# Fitting a nanobody to the phage tail tube protein GTA-gp10

The surface in question consists of two helical stretches and their adjoining loops on GTA-gp10, a phage tail tube protein from Rhodobacterales. The binder is a 125-residue nanobody. Every structure and binding change here is a computer prediction, not an observation.

Target sequence: MNSKRGGVTLLVDGTNYDVRVTTNAMVRYQDHSGESFLDGIAALQTSQSDVRRMRNLFWAGVSHIEDMTPEKAGDLMDEVGFAVALEKVSEAAALAFPQPSDGDAVGNGRAAKAAKPKKPTT

Starting binder: DVQLVESGGGSVQAGGSLRLSCAASGKTFSIYAMGWFRQAPGKEREGVAAGSFKTGRTYYADSVKGRFTVSLDNAENTVYLQMNSLKPEDTALYYCAASGLAIFNWANERFYKYWGQGTQVTVSS

Co-folded model of the target and the binder:
């Protein structure tokens, strides 16, 4: 049984917001951004910054809240900072996609477009 | 940006022990998790062990469970890998990796933004 906690709490200026990565959050993200939610999360791991992606990912996580627009989500991000907002959305995502067990670390049998780290250019 | 520096690699006879360490410095975002990957000659790079600074959870590949222990020092943004009962099959280039965000699959390279240069571990019979 998958027991979801309902999400993670983000405190903004005395108000608690529920950050939750539901199926509909991921669909809303893809409809708005043109890329899948998981690809967006992974891209944050490898890119320096992309403010549009960052806002869209965070917005998706709060989009279940009535009257929450991407612009309002951006205002929340301004209050708490990008690092805090992205940490919350990534924590909420982790609840939606539980970590594999220790035994799942074997490389073969994975859908593997694991890229090696890029060589830096000077 | 974050720079990762591994140390502790070397040569050891089978049954021996080594301790790897990796310190993160110069960070732009908080480090959420750190882990170890390895690549043996002719093989794909694979996840070895990882830990989350936020949850305290640790993860291990089946091939190293019970022999290797990952530990985290949050104050120093450092991950350690204690490798006991080493086997020739553990011979590989070991990489430290770090993520600023929660990871969906601790062994999936695409979710780690920062990587070290690698440190060689050689286990002779």
């Amino acid at each position: 049984m998958n027991s979801k906690r309902g999400g993670v709490t983000l405190l903004v200026d005395g108000t608690n917001y529920d950050v939750r990565v539901t199926t509909n959050a991921m669909v809303r993200y893809q409809d708005h951004s043109g890329e899948s939610f998981l690809d967006g999360i992974a891209a944050l791991q490898t890119s320096q910054s992309d403010v549009r992606r960052m806002r869209n990912l965070f917005w998706a996580g709060v989009s279940h809240i009535e009257d929450m627009t991407p612009e309002k989500a951006g205002d929340l991000m301004d209050e708490v900072g990008f690092a805090v907002a992205l940490e919350k959305v990534s924590e909420a995502a982790a609840l939606a996609f539980p970590q594999p067990s220790d035994g799942d670390a074997v490389g073969n049998g994975r859908a593997a477009k694991a890229a090696k780290p890029k060589k830096p250019t000077t | 940006d974050v720079q990762l520096v591994e140390s502790g690699g070397g040569s050891v006879q089978a049954g021996g022990s080594l301790r790897l360490s990796c310190a993160a410095s110069g960070k732009t975002f908080s480090i959420y998790a750190m882990g170890w990957f390895r690549q043996a000659p002719g093989k794909e790079r694979e996840g070895v062990a990882a830990g989350s600074f936020k949850t305290g959870r640790t993860y291990y590949a089946d091939s190293v469970k019970g022999r290797f222990t990952v530990s985290l020092d949050n104050a120093e943004n450092t991950v350690y890998l204690q490798m006991n009962s080493l086997k020739p099959e553990d011979t590989a280039l070991y990489y430290c990796a770090a993520s600023g965000l929660a990871i969906f699959n601790w062994a999936n390279e695409r979710f780690y933004k920062y990587w070290g240069q690698g440190t060689q571990v050689t286990v002779s019979s």

Numbering runs sequentially along each chain rather than following an antibody scheme. All mutations are in the binder, and each mutant is compared with the baseline, the best design so far. The first baseline is the starting binder, which the model cannot place reliably on the target.

## 1. F111I

How is binding affected by F111I, in CDR3?

Result: Negatively, the model predicts. An aromatic ring gives way to a smaller, branched side chain. Neither design has a dependable pose, so contacts cannot explain the loss. F111 stays.

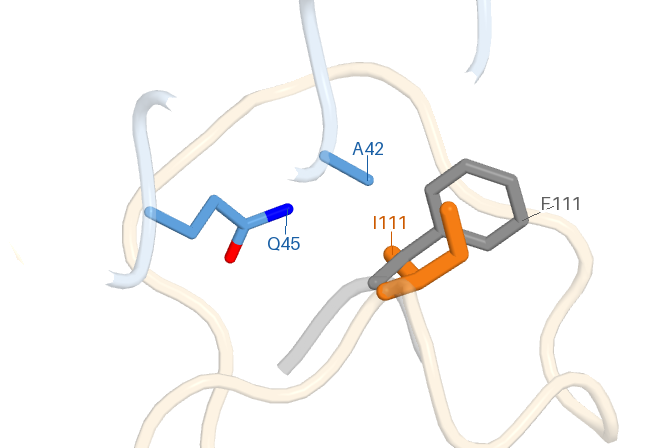
F111I beside target A42 and Q45, with the old side chain gray, the new one orange and target residues blue. Throughout, dashed lines are the polar contacts of just the one model drawn; the text goes by what most predictions agree on, which may be fewer bonds.

## 2. A102P

Does A102P, in CDR3, make the binder stick better?

Result: No, predicted binding stays roughly where it was. Proline restricts the backbone and removes its NH, but the placement is uncertain with either residue. A102 stays.

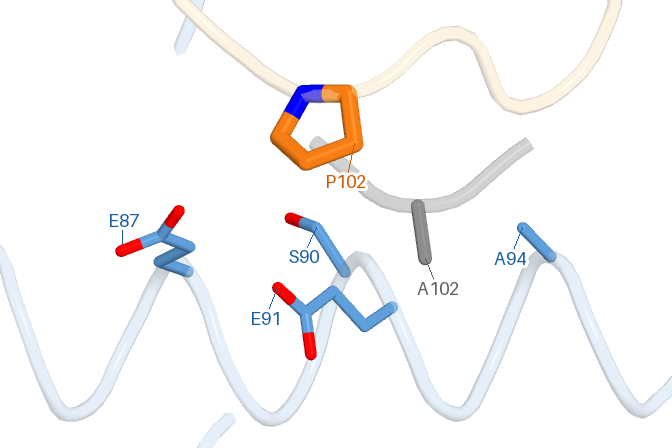
A102P with target E87, S90, E91 and A94.

## 3. F29H

Should F29H, in CDR1, go into an affinity-maturation round?

Result: It is optional, as predicted binding seems unaffected. The more polar H29 makes no consistent contact with the target, and the baseline offers no reliable pose for comparison. F29 stays.

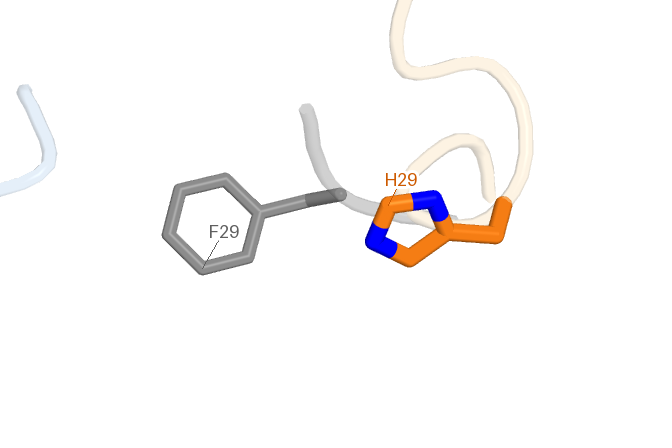
F29H, with the old binder laid onto the new pose and no target residue close enough to draw.

## 4. R110L

How does R110L, in CDR3, affect the thermodynamic favourability of binding?

Result: It is computed to go down. Leucine replaces a positive charge with hydrocarbon, though without a settled pose no particular contact can be blamed. R110 stays.

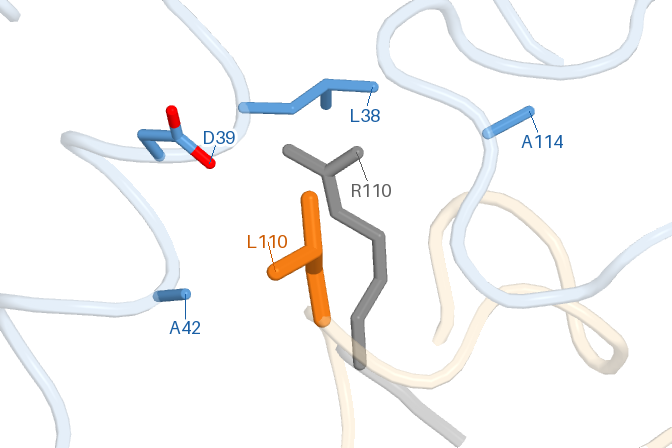
R110L with target L38, D39 and A42.

## 5. R110Y

What does R110Y do to binding?

Result: It weakens predicted binding. Tyrosine offers a ring and a hydroxyl but, like leucine, no charge. That may be the shared problem, although both poses remain uncertain. R110 stays.

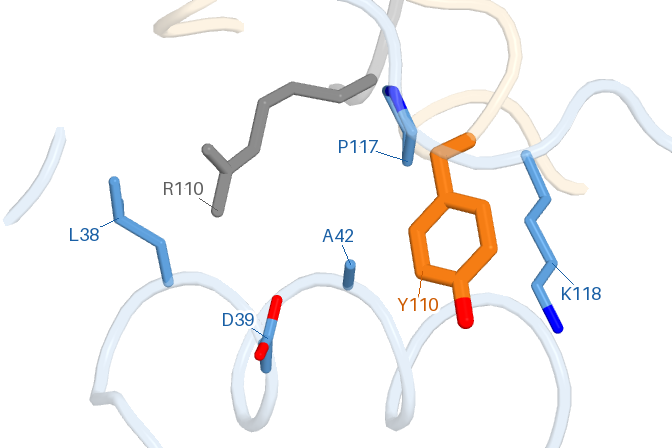
R110Y with target L38, D39 and A42.

## 6. I103P

Does the binder hold on better with I103P, in CDR3?

Result: Yes, predicted binding improves greatly. A well-defined pose now emerges, in which P103 only grazes target Q45, A94 and Q99. Such light contact suggests an indirect benefit: proline may hold the loop in a shape that lets its neighbours engage. This mutant becomes the baseline.

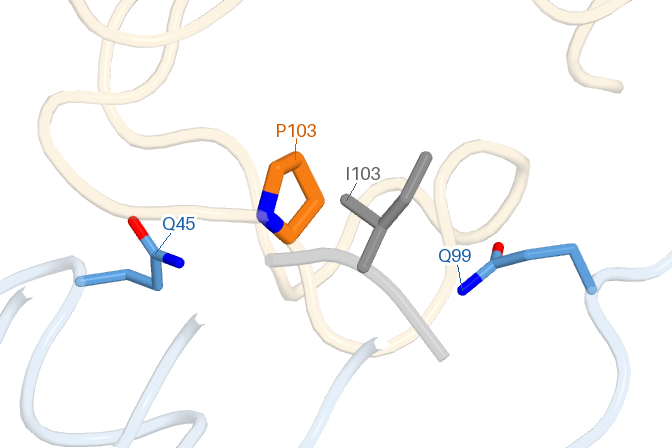
I103P with target Q45 and Q99.

## 7. S99N

Is S99N, in CDR3, worth taking into affinity maturation?

Result: No, it is predicted to undermine binding severely. Binder S99 hydrogen-bonds to target Q45, whereas with asparagine the model no longer settles on a pose. Asparagine can also form hydrogen bonds, so its extra bulk is a plausible cause. S99 stays.

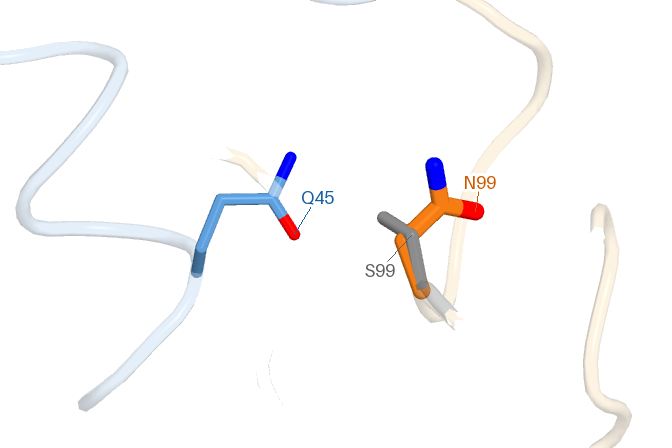
S99N near target Q45, with the mutant laid onto the earlier design's pose.

## 8. R110N

Does binding become more or less favourable with R110N?

Result: Far less, by prediction. In this baseline, R110 forms a salt bridge with target D39 and rests against target A42. The mutant has no reliable pose. Short, neutral asparagine cannot make that bridge, and the lack of charge would also account for the leucine and tyrosine results. R110 stays.

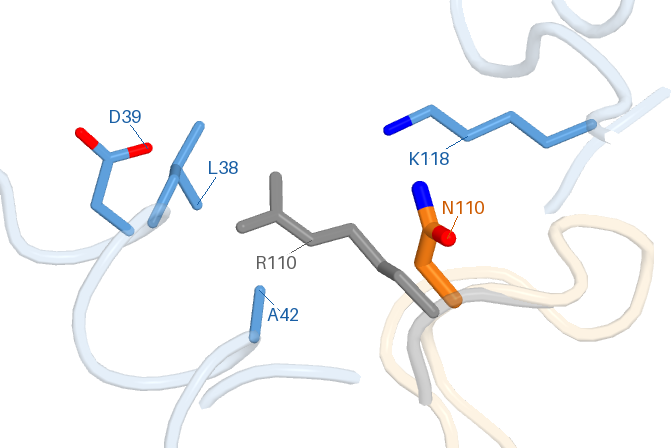
R110N with target L38, D39 and A42.

## 9. K113A

How does binding respond to K113A, in CDR3?

Result: Positively, in the model. Alanine lies against target Q45 and T46 just as lysine does, but the pose shifts. The backbones of binder G100 and L101 gain hydrogen bonds to target Q45, and L101 meets target E87. Meanwhile, binder S99 loses its hydrogen bond to Q45, and F111 its packing there.

Removing the long side chain may let CDR3 settle more closely around this glutamine. K113A joins the baseline.

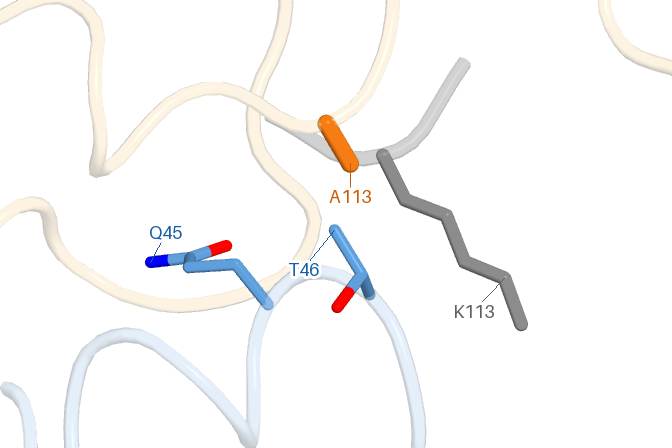
K113A with target Q45 and T46.

## 10. S99A and Y112W

Do S99A and Y112W, both in CDR3, make the binder stick better?

Result: Yes, together they improve predicted binding. Binder residue 99 only brushes target Q45 before and after, and neither ring at 112 keeps a contact with the target. The pose shifts, and binder W106 loses its packing against target P100.

These contacts do not explain the gain, and neither mutation can be credited alone. Position 99 does appear to tolerate a small side chain without a hydroxyl. Both mutations are carried forward.

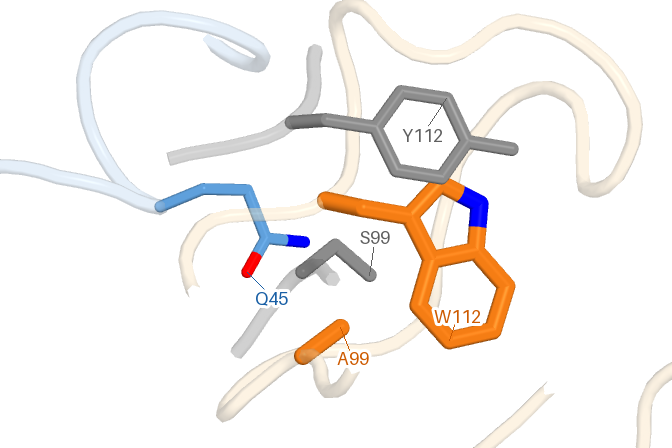
S99A and Y112W with target Q45.

## 11. F104V

Should F104V, in CDR3, be included in affinity maturation?

Result: Yes, it is expected to boost binding. F104 sits against target L38, A93 and F97. In a shifted pose, valine keeps A93 and F97 and reaches target I41 in place of L38. The backbone hydrogen bond to target Q99 survives.

This hydrophobic patch between the helices may seat a compact side chain more comfortably than a ring. F104V enters the baseline.

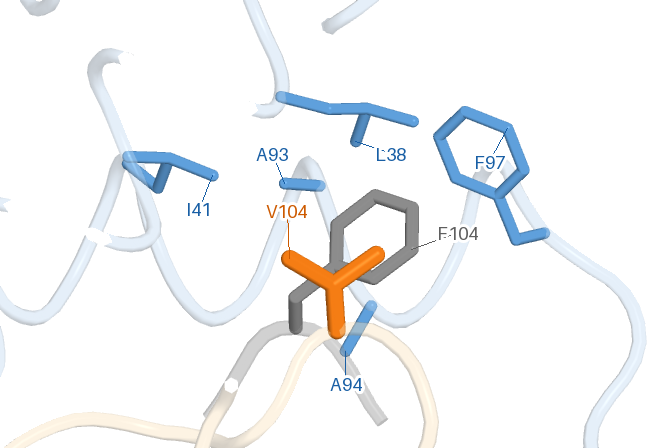
F104V with target L38, I41, A93 and F97.

## 12. W106Y and R110K

How do W106Y and R110K, both in CDR3, affect the favourability of binding?

Result: It is predicted to fall. W106 lies along target Q99 and P100 and hydrogen-bonds to the backbone of P100. Tyrosine retains the packing and backbone hydrogen bond with Q99 but loses P100. K110 preserves the salt bridge to target D39 and adds contact with target A42, and the pose shifts.

Losing the indole's hold on P100 is the likelier cause, but neither mutation is tested alone. Both are dropped.

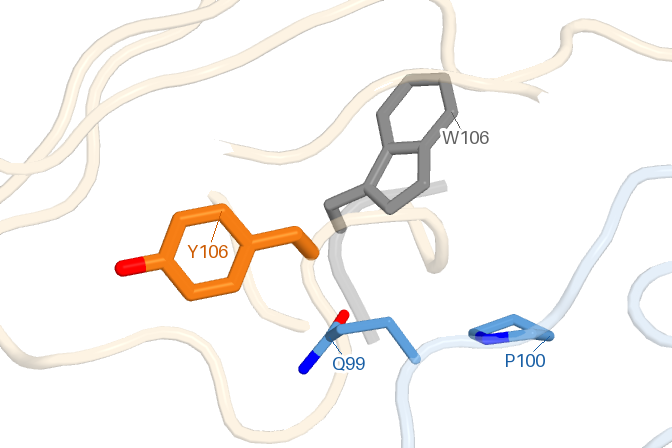
W106Y with target Q99 and P100.

## 13. A107L

How is binding affected by A107L, in CDR3?

Result: It isn't, really, according to the model. Leucine turns a glancing contact with target P100 into proper packing. However, binder N105 loses contact with P100, and W106 loses its hydrogen bond to that residue's backbone. The backbone of binder framework residue Y60 now bonds to the backbone of target S101, replacing its previous link to that serine. Gains and losses seem to cancel, so A107 stays.

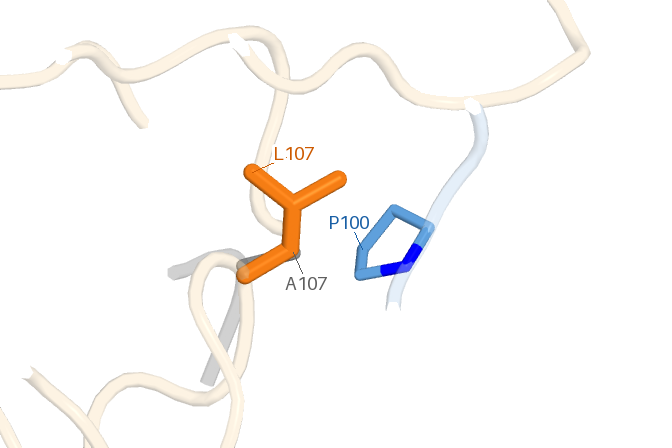
A107L with target P100.

## 14. L101F

Does L101F, in CDR3, give a tighter hold?

Result: No, predicted binding stays about level. Binder L101 nestles against target L44 and L86, and its backbone hydrogen-bonds to target Q45. Phenylalanine keeps all this and also packs against target Q45, Q48 and E87, while binder R110 gains contact with target A42.

The ring's extra partners are polar, which may be why the wider contact adds no benefit. L101 stays.

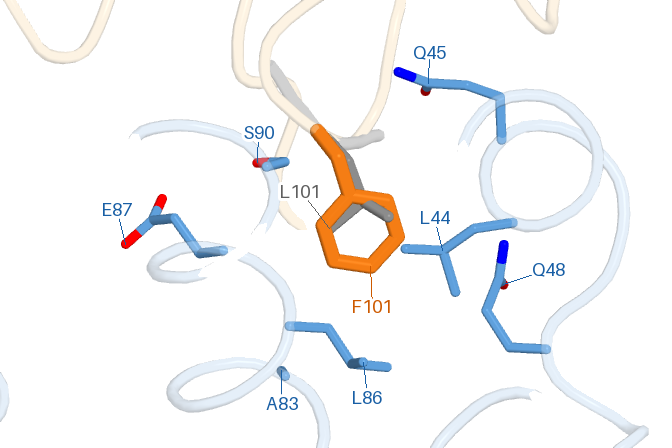
L101F with target L44, Q45, Q48, L86 and E87.

## 15. G100L and A107L

Do G100L and A107L, both in CDR3, belong in an affinity-maturation round?

Result: They are optional, with little predicted effect. Binder L100 keeps glycine's backbone hydrogen bond to target Q45 and adds no packing. L107 again presses against target P100. The pose shifts, binder N105 and W106 suffer the same losses as with A107L alone, and Y60 loses its hydrogen bond to target S101.

Since A107L alone is about neutral, G100L appears to add little. Neither is kept.

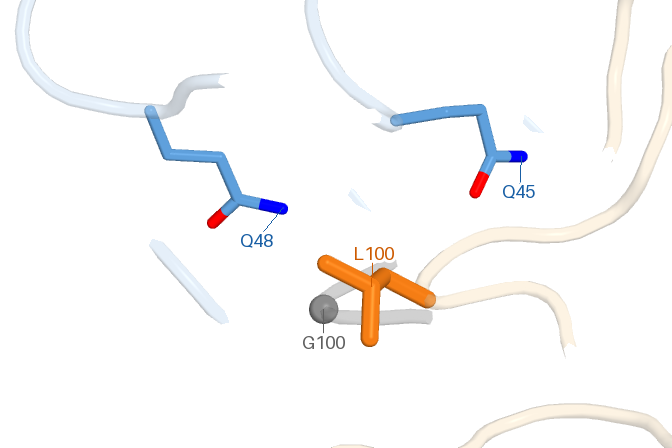
G100L with target Q45 and Q48.

## 16. L101Q

What happens to the thermodynamic favourability of binding with L101Q?

Result: It is computed to drop sharply. Glutamine keeps the backbone hydrogen bond to target Q45 and touches target Q45, L86 and S90, but loses target L44. Its side chain hydrogen-bonds to S90, while the backbone of binder A102 stops doing so. Binder Y32 also loses contact with target E87.

A polar amide probably suits this leucine-lined spot poorly, and it may compete with A102 for the serine. L101 stays.

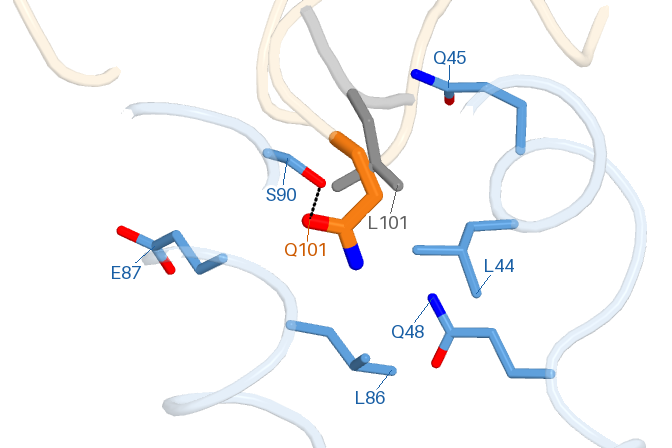
L101Q with target L44, Q45, L86 and S90.

## 17. L101I

How does L101I affect binding?

Result: Negatively, the model predicts. Isoleucine keeps target L44 and the backbone hydrogen bond to target Q45, and it leans against target Q45 and S90. It no longer reaches target L86. Being hydrophobic is apparently not enough: branching close to the backbone may prevent it from spanning both target leucines, as leucine and phenylalanine do. L101 stays.

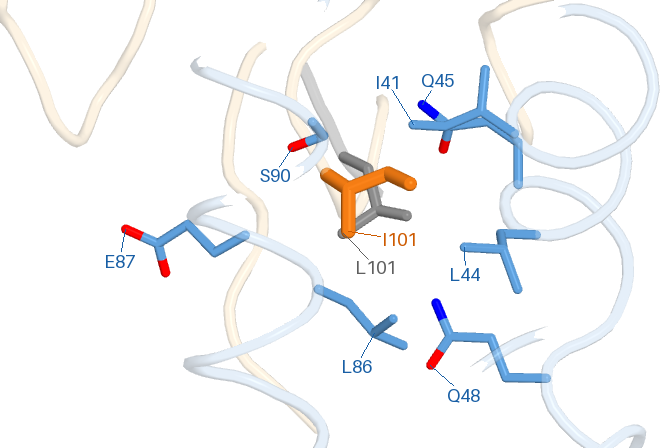
L101I with target L44, Q45, L86 and S90.

## 18. L101E

Does L101E make the binder stick better?

Result: No, it makes predicted binding far worse. Glutamate retains target L86 and the backbone hydrogen bond to target Q45, and it gains a hydrogen bond to target Q48. It loses target L44, the pose shifts, and binder A102 again loses its backbone bond to target S90.

Placing a charge in a hydrophobic spot, near the acidic target E87, probably costs more than the new bond repays. L101 stays.

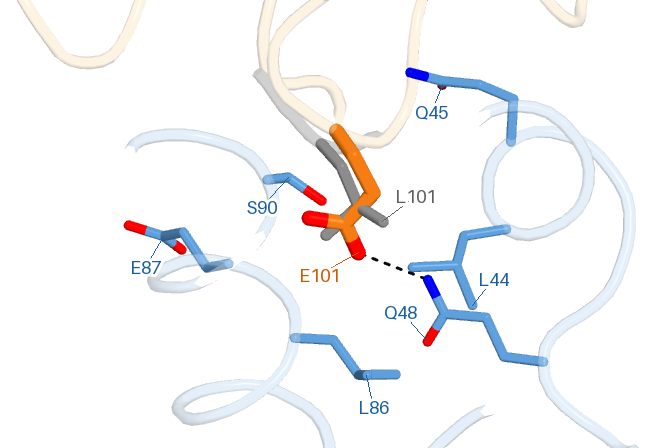
L101E with target L44, Q45, Q48, L86 and E87.

## The best design

The best design overall is mutant 11, which carries S99A, I103P, F104V, Y112W and K113A, all in CDR3. It is predicted to bind far better than the starting binder, and its interface is modelled with confidence.

Final binder: DVQLVESGGGSVQAGGSLRLSCAASGKTFSIYAMGWFRQAPGKEREGVAAGSFKTGRTYYADSVKGRFTVSLDNAENTVYLQMNSLKPEDTALYYCAAAGLAPVNWANERFWAYWGQGTQVTVSS

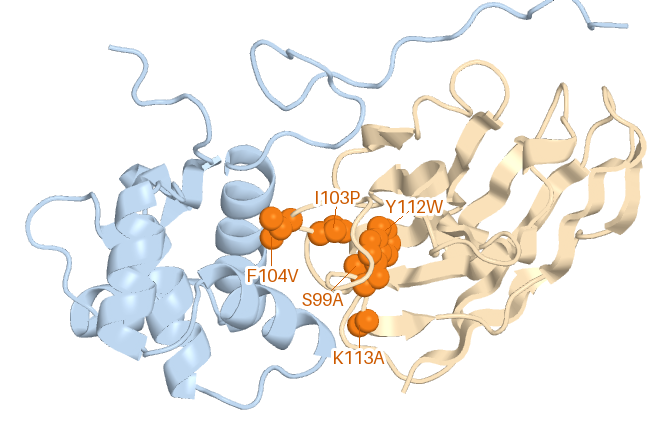
The whole final complex, with the target pale blue, the binder pale orange and side chains that differ from the start as orange spheres.

## What this target wants from a binder

The predictions favour a CDR3 that fills the hydrophobic spots between the target's helices and offers its backbone to the polar residues around them. Binder position 101 does best with leucine or phenylalanine spanning target L44 and L86. Position 104 prefers valine to phenylalanine against target I41, A93 and F97. Proline at 103 gives the largest predicted step, probably by shaping the loop.

The backbones of binder G100, L101 and F111 hydrogen-bond to target Q45, and small side chains at binder 99 and 113 seem to suit that region. The backbone of A102 bonds to target S90, and those of V104 and W106 to target Q99.

Around this core, the predictions favour a positive charge at 110 facing target D39, the ring of F111 against target A42 and, less certainly, tryptophan at 106 along target Q99 and P100. Further contacts, untested by mutation, join binder Y32 to target E87 and E91, Y59 to target Q99, Y60 to target S101, and N105 to target P100.

The predictions argue against polar, charged or β-branched side chains at 101, neutral ones at 110, asparagine at 99 and isoleucine at 111. Added bulk at 100, 101 or 107 brings no predicted gain, even where it touches more of the target.